# Tuning a helical minibinder against a Pseudomonadota cytoplasmic protein

The starting design was a 69-residue minibinder with three helices, two of which lay against a cytoplasmic protein from a Pseudomonadota bacterium.

Target sequence: MVVGVCRLSLHFADSSSLKAKRQRLRRIVERCRSRFNAAVAEVADQDSWQRATVGVSVVGNAEAHVHSMLDGLLRFVEDLYLGQVLSTEREILHYSDDEELDPGLEVEGFEGWEPEEIRR

Starting binder: MTRGQRVLAFLLDIAEPEVRYDPGSRAAQELMEAIRLRLRRAEREGENVRELRRSFERLRREARRRRAQ

The predicted pose of the binder on its target:
């Protein structure tokens, strides 16, 4: 099992109330949940009128697939034009554990594993 | 708090609202399973995750209740 987690920091420059922020954020979250097999929720800044911290998790069987899902989700959020993405942080988590989840044993690496290489 | 404990706490912070929204979704169920596996790993390694386990079991019961509605 490979789990991708992402923390998105969002800014809503034209929001003048908590209600206005929450309305826009709700649309972002609902559209992401509808488009992607991803868990999406506000995890911090719940009382801010103009900021939100959104947590995203995706599960897959390969690190490349999880990265691709997160990349697609981030592009989708940007293309909604409902708020500005200020920053993102992601981690890839590998779980090698028992047969209860999968009758065949899933053997994964260690948490915090980088992609095979990083090219710039 | 260890890095593993911070990751568990972050996953639970995502899972709680997701379970409230749609406890039967594939995303919610996969996230809950990921948290379960992470907790078991931490417990086998001797980490003190008692409070995080308690939070997870409470959320697991909540998810079952909401699915039955």
């Amino acid at each position: 099992m490979v789990v991708g987690v992402c923390r998105l920091s969002l800014h809503f420059a034209d929001s003048s109330s908590l209600k206005a922020k929450r309305q826009r954020l709700r649309r972002i979250v609902e559209r992401c949940r509808s488009r992607f097999n991803a868990a999406v929720a506000e995890v911090a800044d719940q009382d801010s009128w103009q900021r939100a911290t959104v947590g995203v998790s995706v599960v897959g069987n390969a690190e490349a697939h999880v990265h691709s899902m997160l990349d697609g989700l981030l592009r989708f959020v940007e293309d909604l034009y409902l708020g500005q993405v200020l920053s993102t942080e992601r981690e890839i988590l590998h779980y090698s554990d028992d047969e209860e989840l999968d009758p065949g044993l899933e053997v994964e690496g260690f948490e915090g594993w980088e992609p095979e290489e990083i090219r710039r | 708090m260890t890095r593993g404990q911070r990751v568990l706490a972050f996953l639970l912070d995502i899972a709680e609202p997701e379970v409230r929204y749609d406890p039967g979704s594939r995303a919610a169920q996969e996230l809950m399973e990921a948290i379960r596996l992470r907790l078991r790993r931490a417990e086998r390694e001797g980490e003190n995750v008692r409070e995080l386990r308690r939070s997870f079991e409470r959320l697991r019961r909540e998810a079952r209740r909401r699915r039955a509605q």

Helix 1 ran across the target's β-strands, with binder Val7 on target Leu93, binder Phe10 on target Val5, Arg7 and Gly55, and binder Ile14 on target Ala39, Gly55 and Val56. At either side, binder Arg3 and Glu18 formed salt bridges with target Glu91 and Arg33, respectively. Helix 2 stretched from target Asn37 past Tyr95 to Asp97.

Each variant introduced one or more swaps into the template, meaning the best design so far. All structures and changes in binding described here were computed, and none was measured.

## 1. V7L/F10L

Predicted binding improved with V7L/F10L. In helix 1, Leu7 kept valine's contact with target Leu93, while Leu10 held on to target Val5 and exchanged Arg7 and Gly55 for Val43. The binder shifted, bringing its Leu11, Leu31 and Ala34 against target Val5, Ser57 and Val3, respectively. Leucines may let the helix settle better onto this greasy sheet, though neither swap was tested alone. This variant became the template.

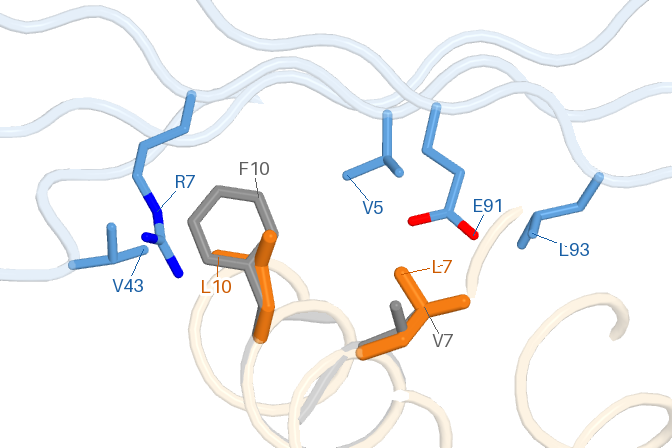
V7L/F10L near target Val5, Val43 and Leu93, with the old binder laid onto the new pose; old side chains are gray, new ones orange and target residues blue. Each close-up shows one of several predicted models, with close polar atoms joined by dashes; the discussion ignores those that don't recur across predictions.

## 2. E30P

E30P sharply reduced predicted binding. Binder Glu30, in helix 2, had hydrogen-bonded to target Asn37 and rested on Val59. Proline kept the Val59 contact and made a backbone hydrogen bond to target Tyr95, but Asn37 was released, by binder Arg26 as well. Lacking an amide hydrogen, proline probably also strained the helix.

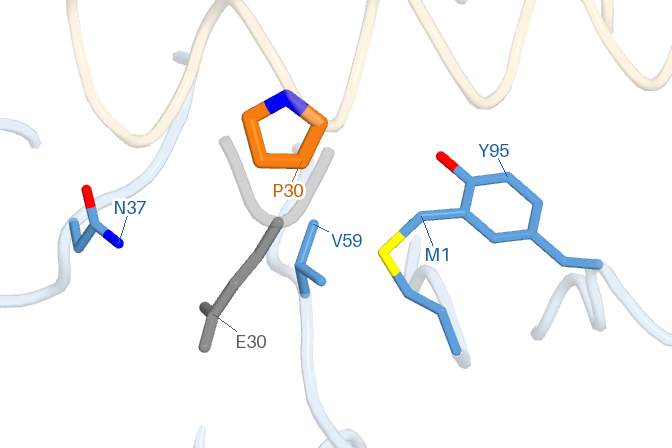
E30P with target Met1, Asn37, Val59 and Tyr95.

## 3. E30Q/R41Q

With E30Q/R41Q, predicted binding fell steeply. Binder Gln30 preserved glutamate's contacts. Farther along helix 2, Arg41 had bonded to the backbone of target His94, leaned on Tyr95 and paired with Glu99, whereas Gln41 found no lasting partner. The pose moved, and binder Arg44 lost its salt bridge, which in the template went to target Asp102. Loosening this end of the helix may have contributed.

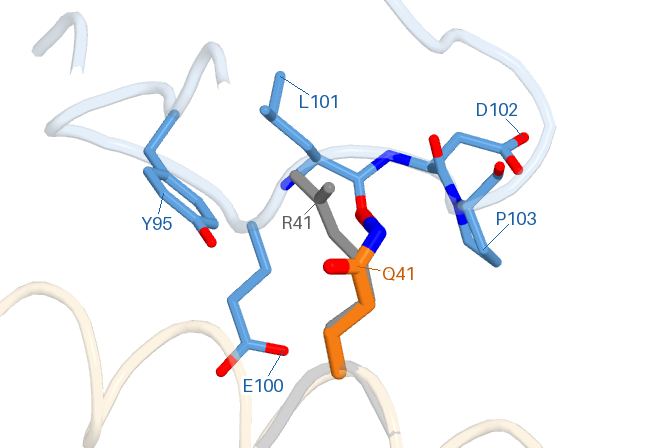
R41Q near target Tyr95, Glu100 and Asp102, with the old binder laid onto the new pose.

## 4. I14R/A27V

The pair I14R/A27V greatly reduced predicted binding, and the binder could not be placed reliably. Its Ile14 had sat over target Ala39, Gly55 and Val56, a nonpolar patch ill suited to a charge. Its Ala27, early in helix 2, had lain close against target Asn37, Ala38 and Ala39, where a branched valine might not fit. Either swap could have been responsible.

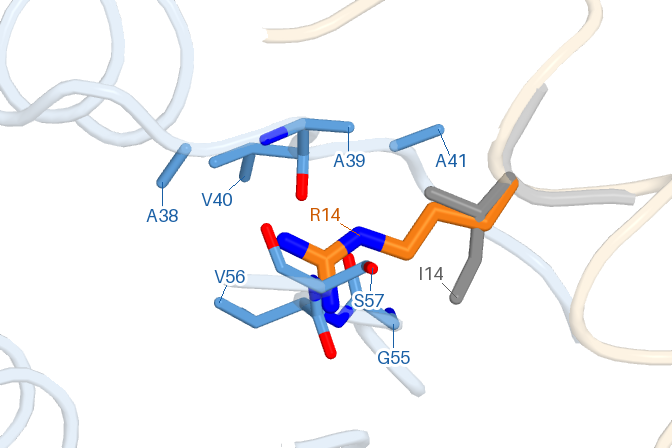
I14R near target Ala39, Gly55 and Val56, with the variant laid onto the earlier pose.

## 5. R44K

R44K reduced predicted binding. Arg44, late in binder helix 2, had paired with target Asp102, but lysine held no steady contact. The binder shifted and also let go of target Met1 and Val3. Positive charge alone was apparently insufficient in this template, perhaps because lysine lacks arginine's reach and broad hydrogen-bonding group.

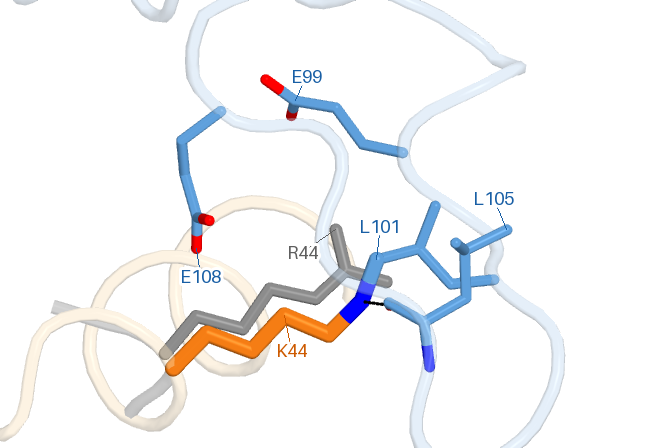
R44K near target Glu99, Leu101 and Glu108, with the old binder laid onto the new pose.

## 6. L31E/E33F

Predicted binding was much reduced by L31E/E33F. In helix 2, Leu31 had touched target Ser57 and Glu33 had touched target Met1. The variant gave no trustworthy pose, so its contacts offered no explanation. Burying a carboxylate against the sheet at binder position 31 is one plausible cost.

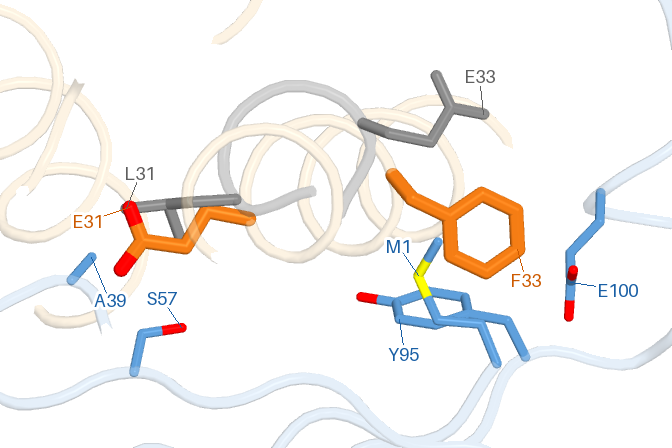
L31E/E33F near target Met1, Ala39 and Ser57, with the variant laid onto the earlier pose.

## 7. L11M/E30Q/R41Q

L11M/E30Q/R41Q left predicted binding essentially unchanged. Binder Gln30 again kept target Asn37 and Val59, while Gln41 gave up arginine's bonds and only grazed target Tyr95. In helix 1, Met11 retained leucine's contact with target Val5 and also reached Leu93. Since L11M was the only difference from variant 3, it made up that deficit, probably by packing more fully against the sheet. The template was nevertheless retained.

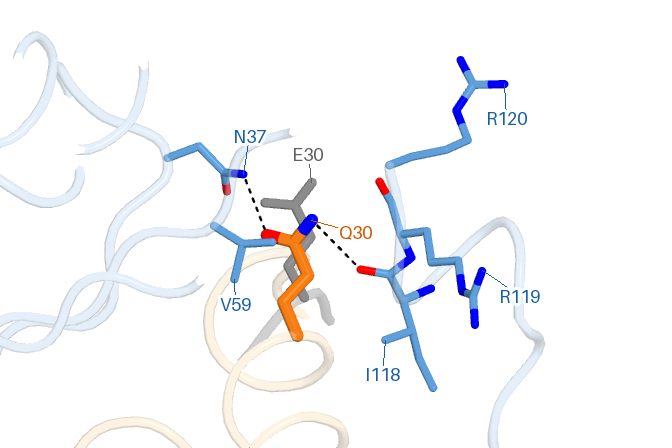
E30Q with target Asn37, Val59 and Ile118.

## 8. L10E/R26A/R36H

A large reduction in predicted binding followed L10E/R26A/R36H, and no dependable pose emerged. Binder Leu10 had covered target Val5 and Val43. In helix 2, Arg26 had rested on target Asn37, and Arg36 had brushed target Glu100 and Asp102. A charge facing the valines was the likeliest problem, although the swaps could not be separated.

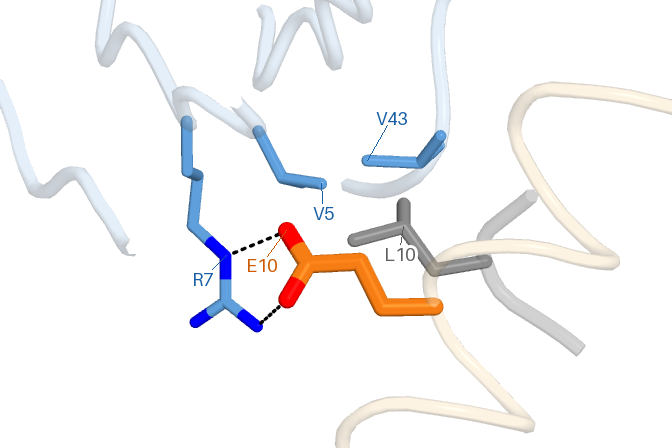
L10E with target Val5, Arg7 and Val43.

## 9. E18R/R36W/R53Y

E18R/R36W/R53Y reduced predicted binding severely. Binder Glu18 had paired with target Arg33, touched Ala39 and bonded to the Val40 backbone; arginine offered only a backbone bond to target Ala38. Binder Trp36 and Tyr53, the latter in helix 3, replaced largely idle arginines and gathered up the target's C-terminal tail around Trp113. Meanwhile, binder Tyr21 lost target Arg33, and binder Arg26 and Ala27 lost contacts with target Asn37. Extra packing on a probably flexible tail did not appear to compensate.

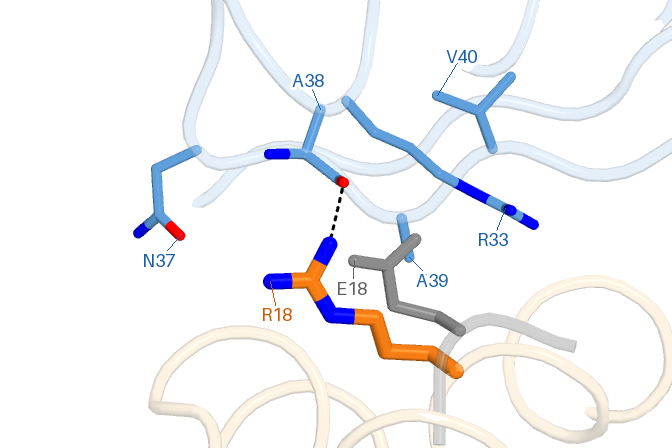
E18R with target Arg33, Ala38 and Val40.

## 10. E30Q

On its own, E30Q reduced predicted binding. Like glutamate, binder Gln30 bonded to target Asn37 and touched Val59, and only the contact between binder Glu33 and target Met1 disappeared. The contacts did not really explain the decline. It was smaller than in variant 3, suggesting that R41Q had added to the loss there.

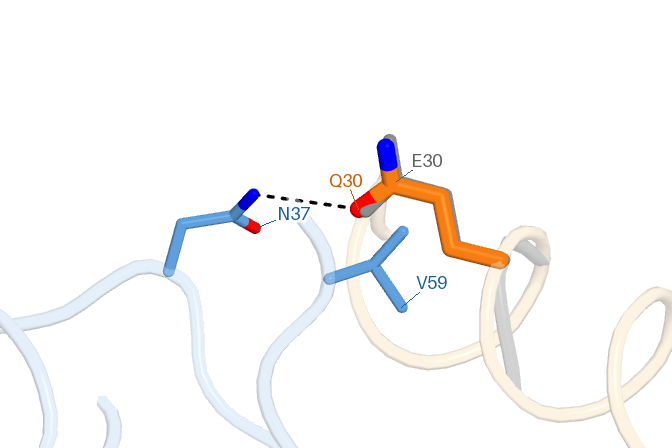
E30Q near target Asn37 and Val59, with the old binder laid onto the new pose.

## 11. E18R/E30D

Predicted binding dropped heavily with E18R/E30D. Binder Arg18 touched target Ala39 and bonded to the Ala38 backbone, but lost glutamate's links to Arg33 and Val40. The shorter binder Asp30 kept target Val59 without bonding to Asn37, and binder Arg26 and Ala27 also came away from that loop. Like charges at binder position 18 and target Arg33 may have helped dislodge this polar edge.

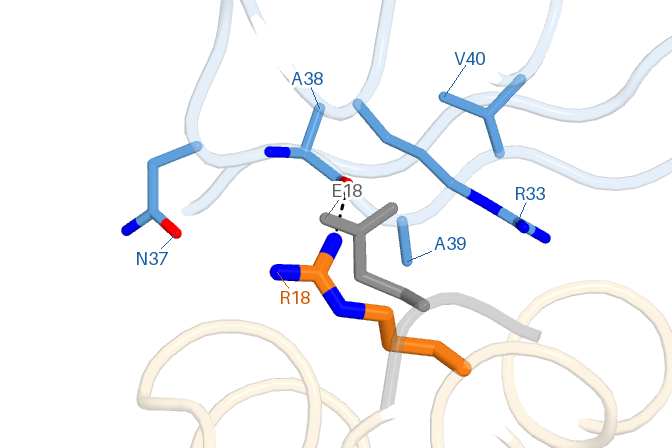
E18R with target Arg33, Asn37 and Val40.

## 12. E57K

The single swap E57K improved predicted binding. Glu57, in binder helix 3, had no regular partner, and lysine merely skimmed target Leu105. Elsewhere, binder Arg36 gained bonds to the backbone of target Asp102 and Gly104, and binder Leu39 met target Leu105, although binder Leu31 left target Ser57. Reversing the charge probably made this face more welcoming to the target's acidic tail. E57K joined the template.

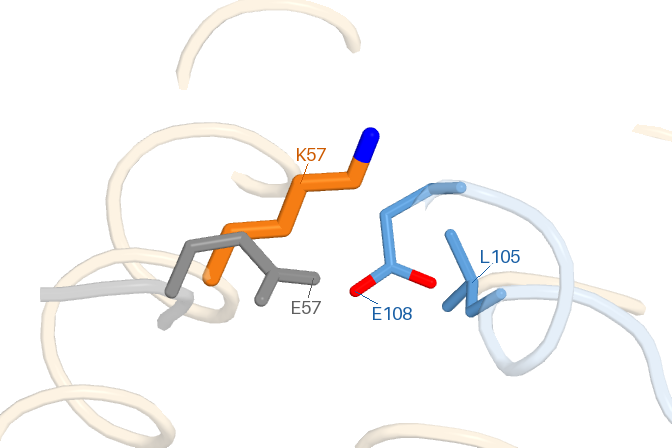
E57K with target Leu105 and Glu108.

## 13. E18L/R41Q/F56L

For E18L/R41Q/F56L, predicted binding was greatly reduced. Binder Leu18 lay on target Ala39, Val40 and Ala41 but could make neither of glutamate's polar links. Binder Gln41 lost arginine's hold on target His94, Tyr95 and Glu99, and Leu56 in helix 3 lost phenylalanine's contact with target Leu105. With separate attachment points weakened together, the binder adopted a different pose.

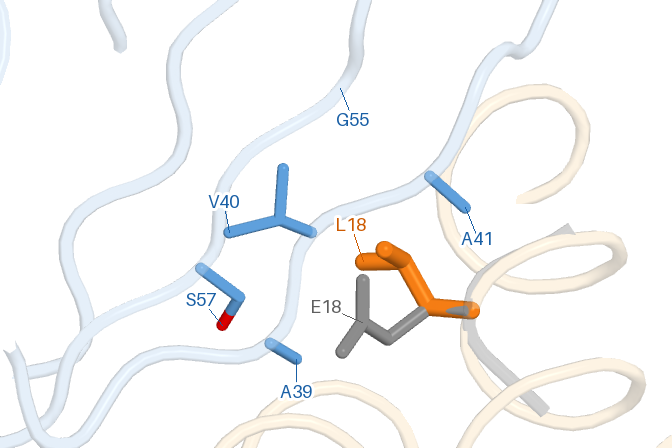
E18L near target Ala39, Val40 and Ala41, with the old binder laid onto the new pose.

## 14. E18V/E45R

E18V/E45R lowered predicted binding. Binder Val18 kept target Ala39 but forfeited the Arg33 salt bridge and the Val40 backbone bond. Position 45, in binder helix 2, stayed clear of the target as either residue. The missing carboxylate was thus the more likely cause, although binder Arg36 also loosened its grip on the tail.

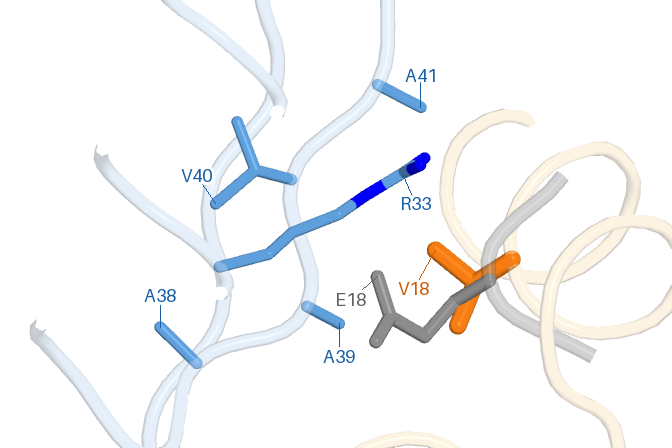
E18V with target Arg33, Ala39 and Val40.

## 15. R36Y/R44Q

Predicted binding was far lower with R36Y/R44Q. In this template, binder Arg36 had bonded to the backbone of target Asp102 and Gly104, touched Leu105 and paired with Glu106. Tyrosine engaged target Gly109 and Phe110 instead. Binder Gln44 lost the salt bridge to target Asp102, as did the unaltered binder Arg40. Removing positive charge probably weakened the hold on this acidic stretch.

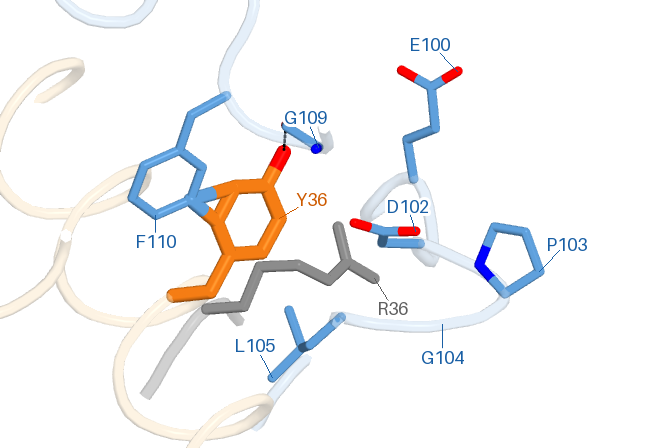
R36Y with target Asp102, Gly109 and Phe110.

## 16. R60E

R60E brought a reduction in predicted binding. Arg60, in binder helix 3, had bonded to the backbone of target Leu105 and paired with Glu106. Glutamate did neither, and binder Arg36 also lost its backbone bonds to the tail. As with E57K, the result suggested that the acidic tail prefers a positively charged helix 3.

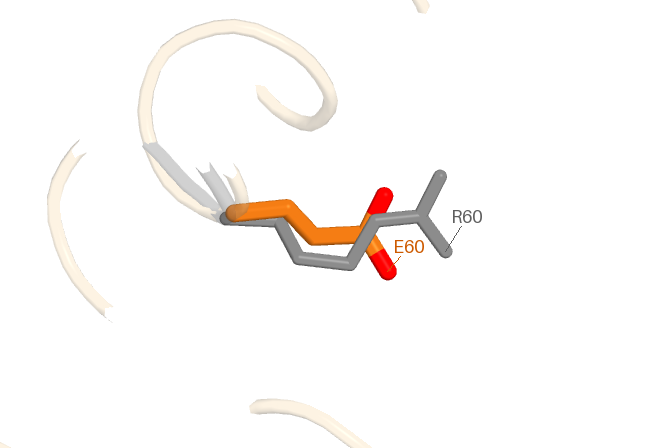
R60E with the old binder laid onto the new pose and no target residue near enough to draw.

## 17. R38L/R41Q/N48D

With R38L/R41Q/N48D, predicted binding improved. In helix 2, Arg38 had touched target Tyr95, and leucine covered Leu93 as well. Binder Gln41 gave up target Tyr95 and Glu99 but this time kept the His94 backbone bond. Binder position 48, in a loop, made no steady contact before or after.

The pose shifted, so that binder Arg3 bonded to the backbone of target Ile92 and binder Leu11 reached target Val3, while contacts with target Met1 and Asp102 slipped. Better nonpolar packing by Leu38 was a reasonable explanation, but no variant isolated it. All three swaps entered the template.

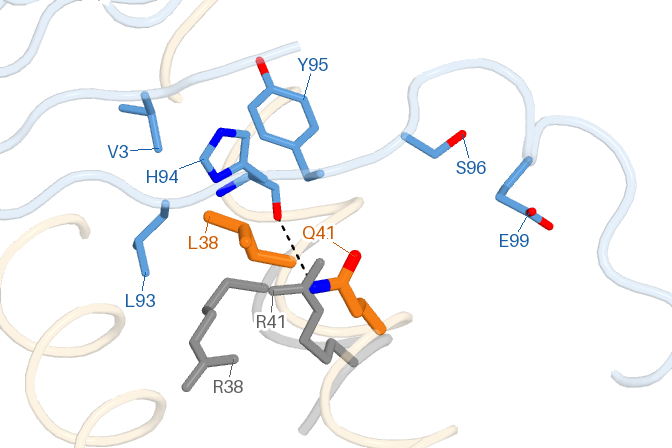
R38L/R41Q with target Leu93, His94, Tyr95 and Glu99.

## 18. A34W/R44H

A34W/R44H cut predicted binding substantially. Binder Ala34, midway along helix 2, had touched target Tyr95, and tryptophan added Met1, Val2, Val3 and Val59. Binder His44 lost what had become only a glancing contact with target Asp102. Helix 1 meanwhile lost its links to target Ile92, Val3 and Val40, so the bulky ring may have wedged the binder away from the sheet.

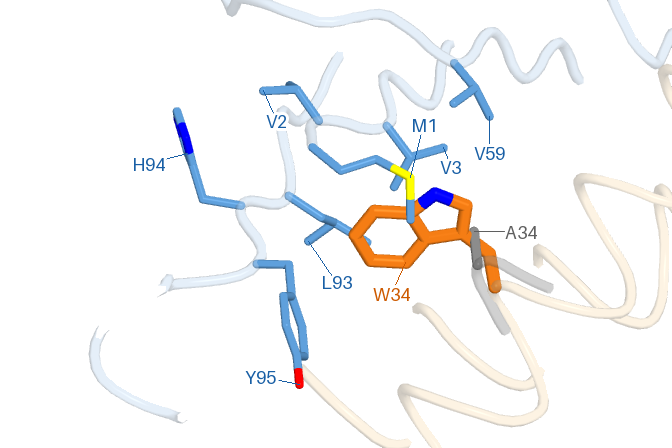
A34W with target Met1, Val3, Val59 and Tyr95.

## What the predictions favor

The best design was variant 17, carrying V7L/F10L/R38L/R41Q/N48D/E57K. Its interface was modelled with confidence, and its predicted binding was greatly improved over the start.

Final binder: MTRGQRLLALLLDIAEPEVRYDPGSRAAQELMEAIRLLLRQAEREGEDVRELRRSFKRLRREARRRRAQ

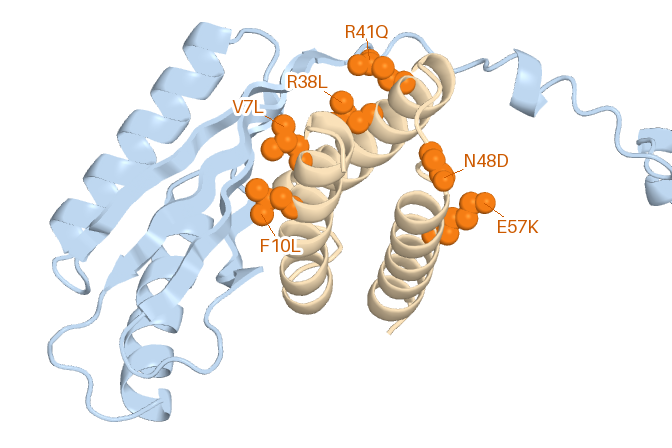
The final complex, with the target pale blue, the binder pale orange and side chains that differ from the start as orange spheres.

The predictions favor medium-sized aliphatic side chains at binder positions 7, 10, 11, 14 and 38, covering the target's sheet around Val3, Val5, Ala39, Val43 and Leu93. They also favor keeping alanine at the close-fitting binder positions 27 and 34, although larger residues there were tried only alongside other swaps.

At the rim, the favored design pairs binder Glu18 with target Arg33 and the Val40 backbone, binder Glu30 with target Asn37, and binder Arg3 with target Glu91. Binder position 41 bonds to the target's His94 backbone, with glutamine sufficing in some backgrounds. Toward the acidic tail, the predictions favor arginine at binder positions 36, 44 and 60 and lysine at 57, though these contacts varied with the pose.

The changes to avoid are charges facing the nonpolar sheet, proline within helix 2, replacement of either rim glutamate, and large aromatics that gain local contacts while displacing the rest of the binder.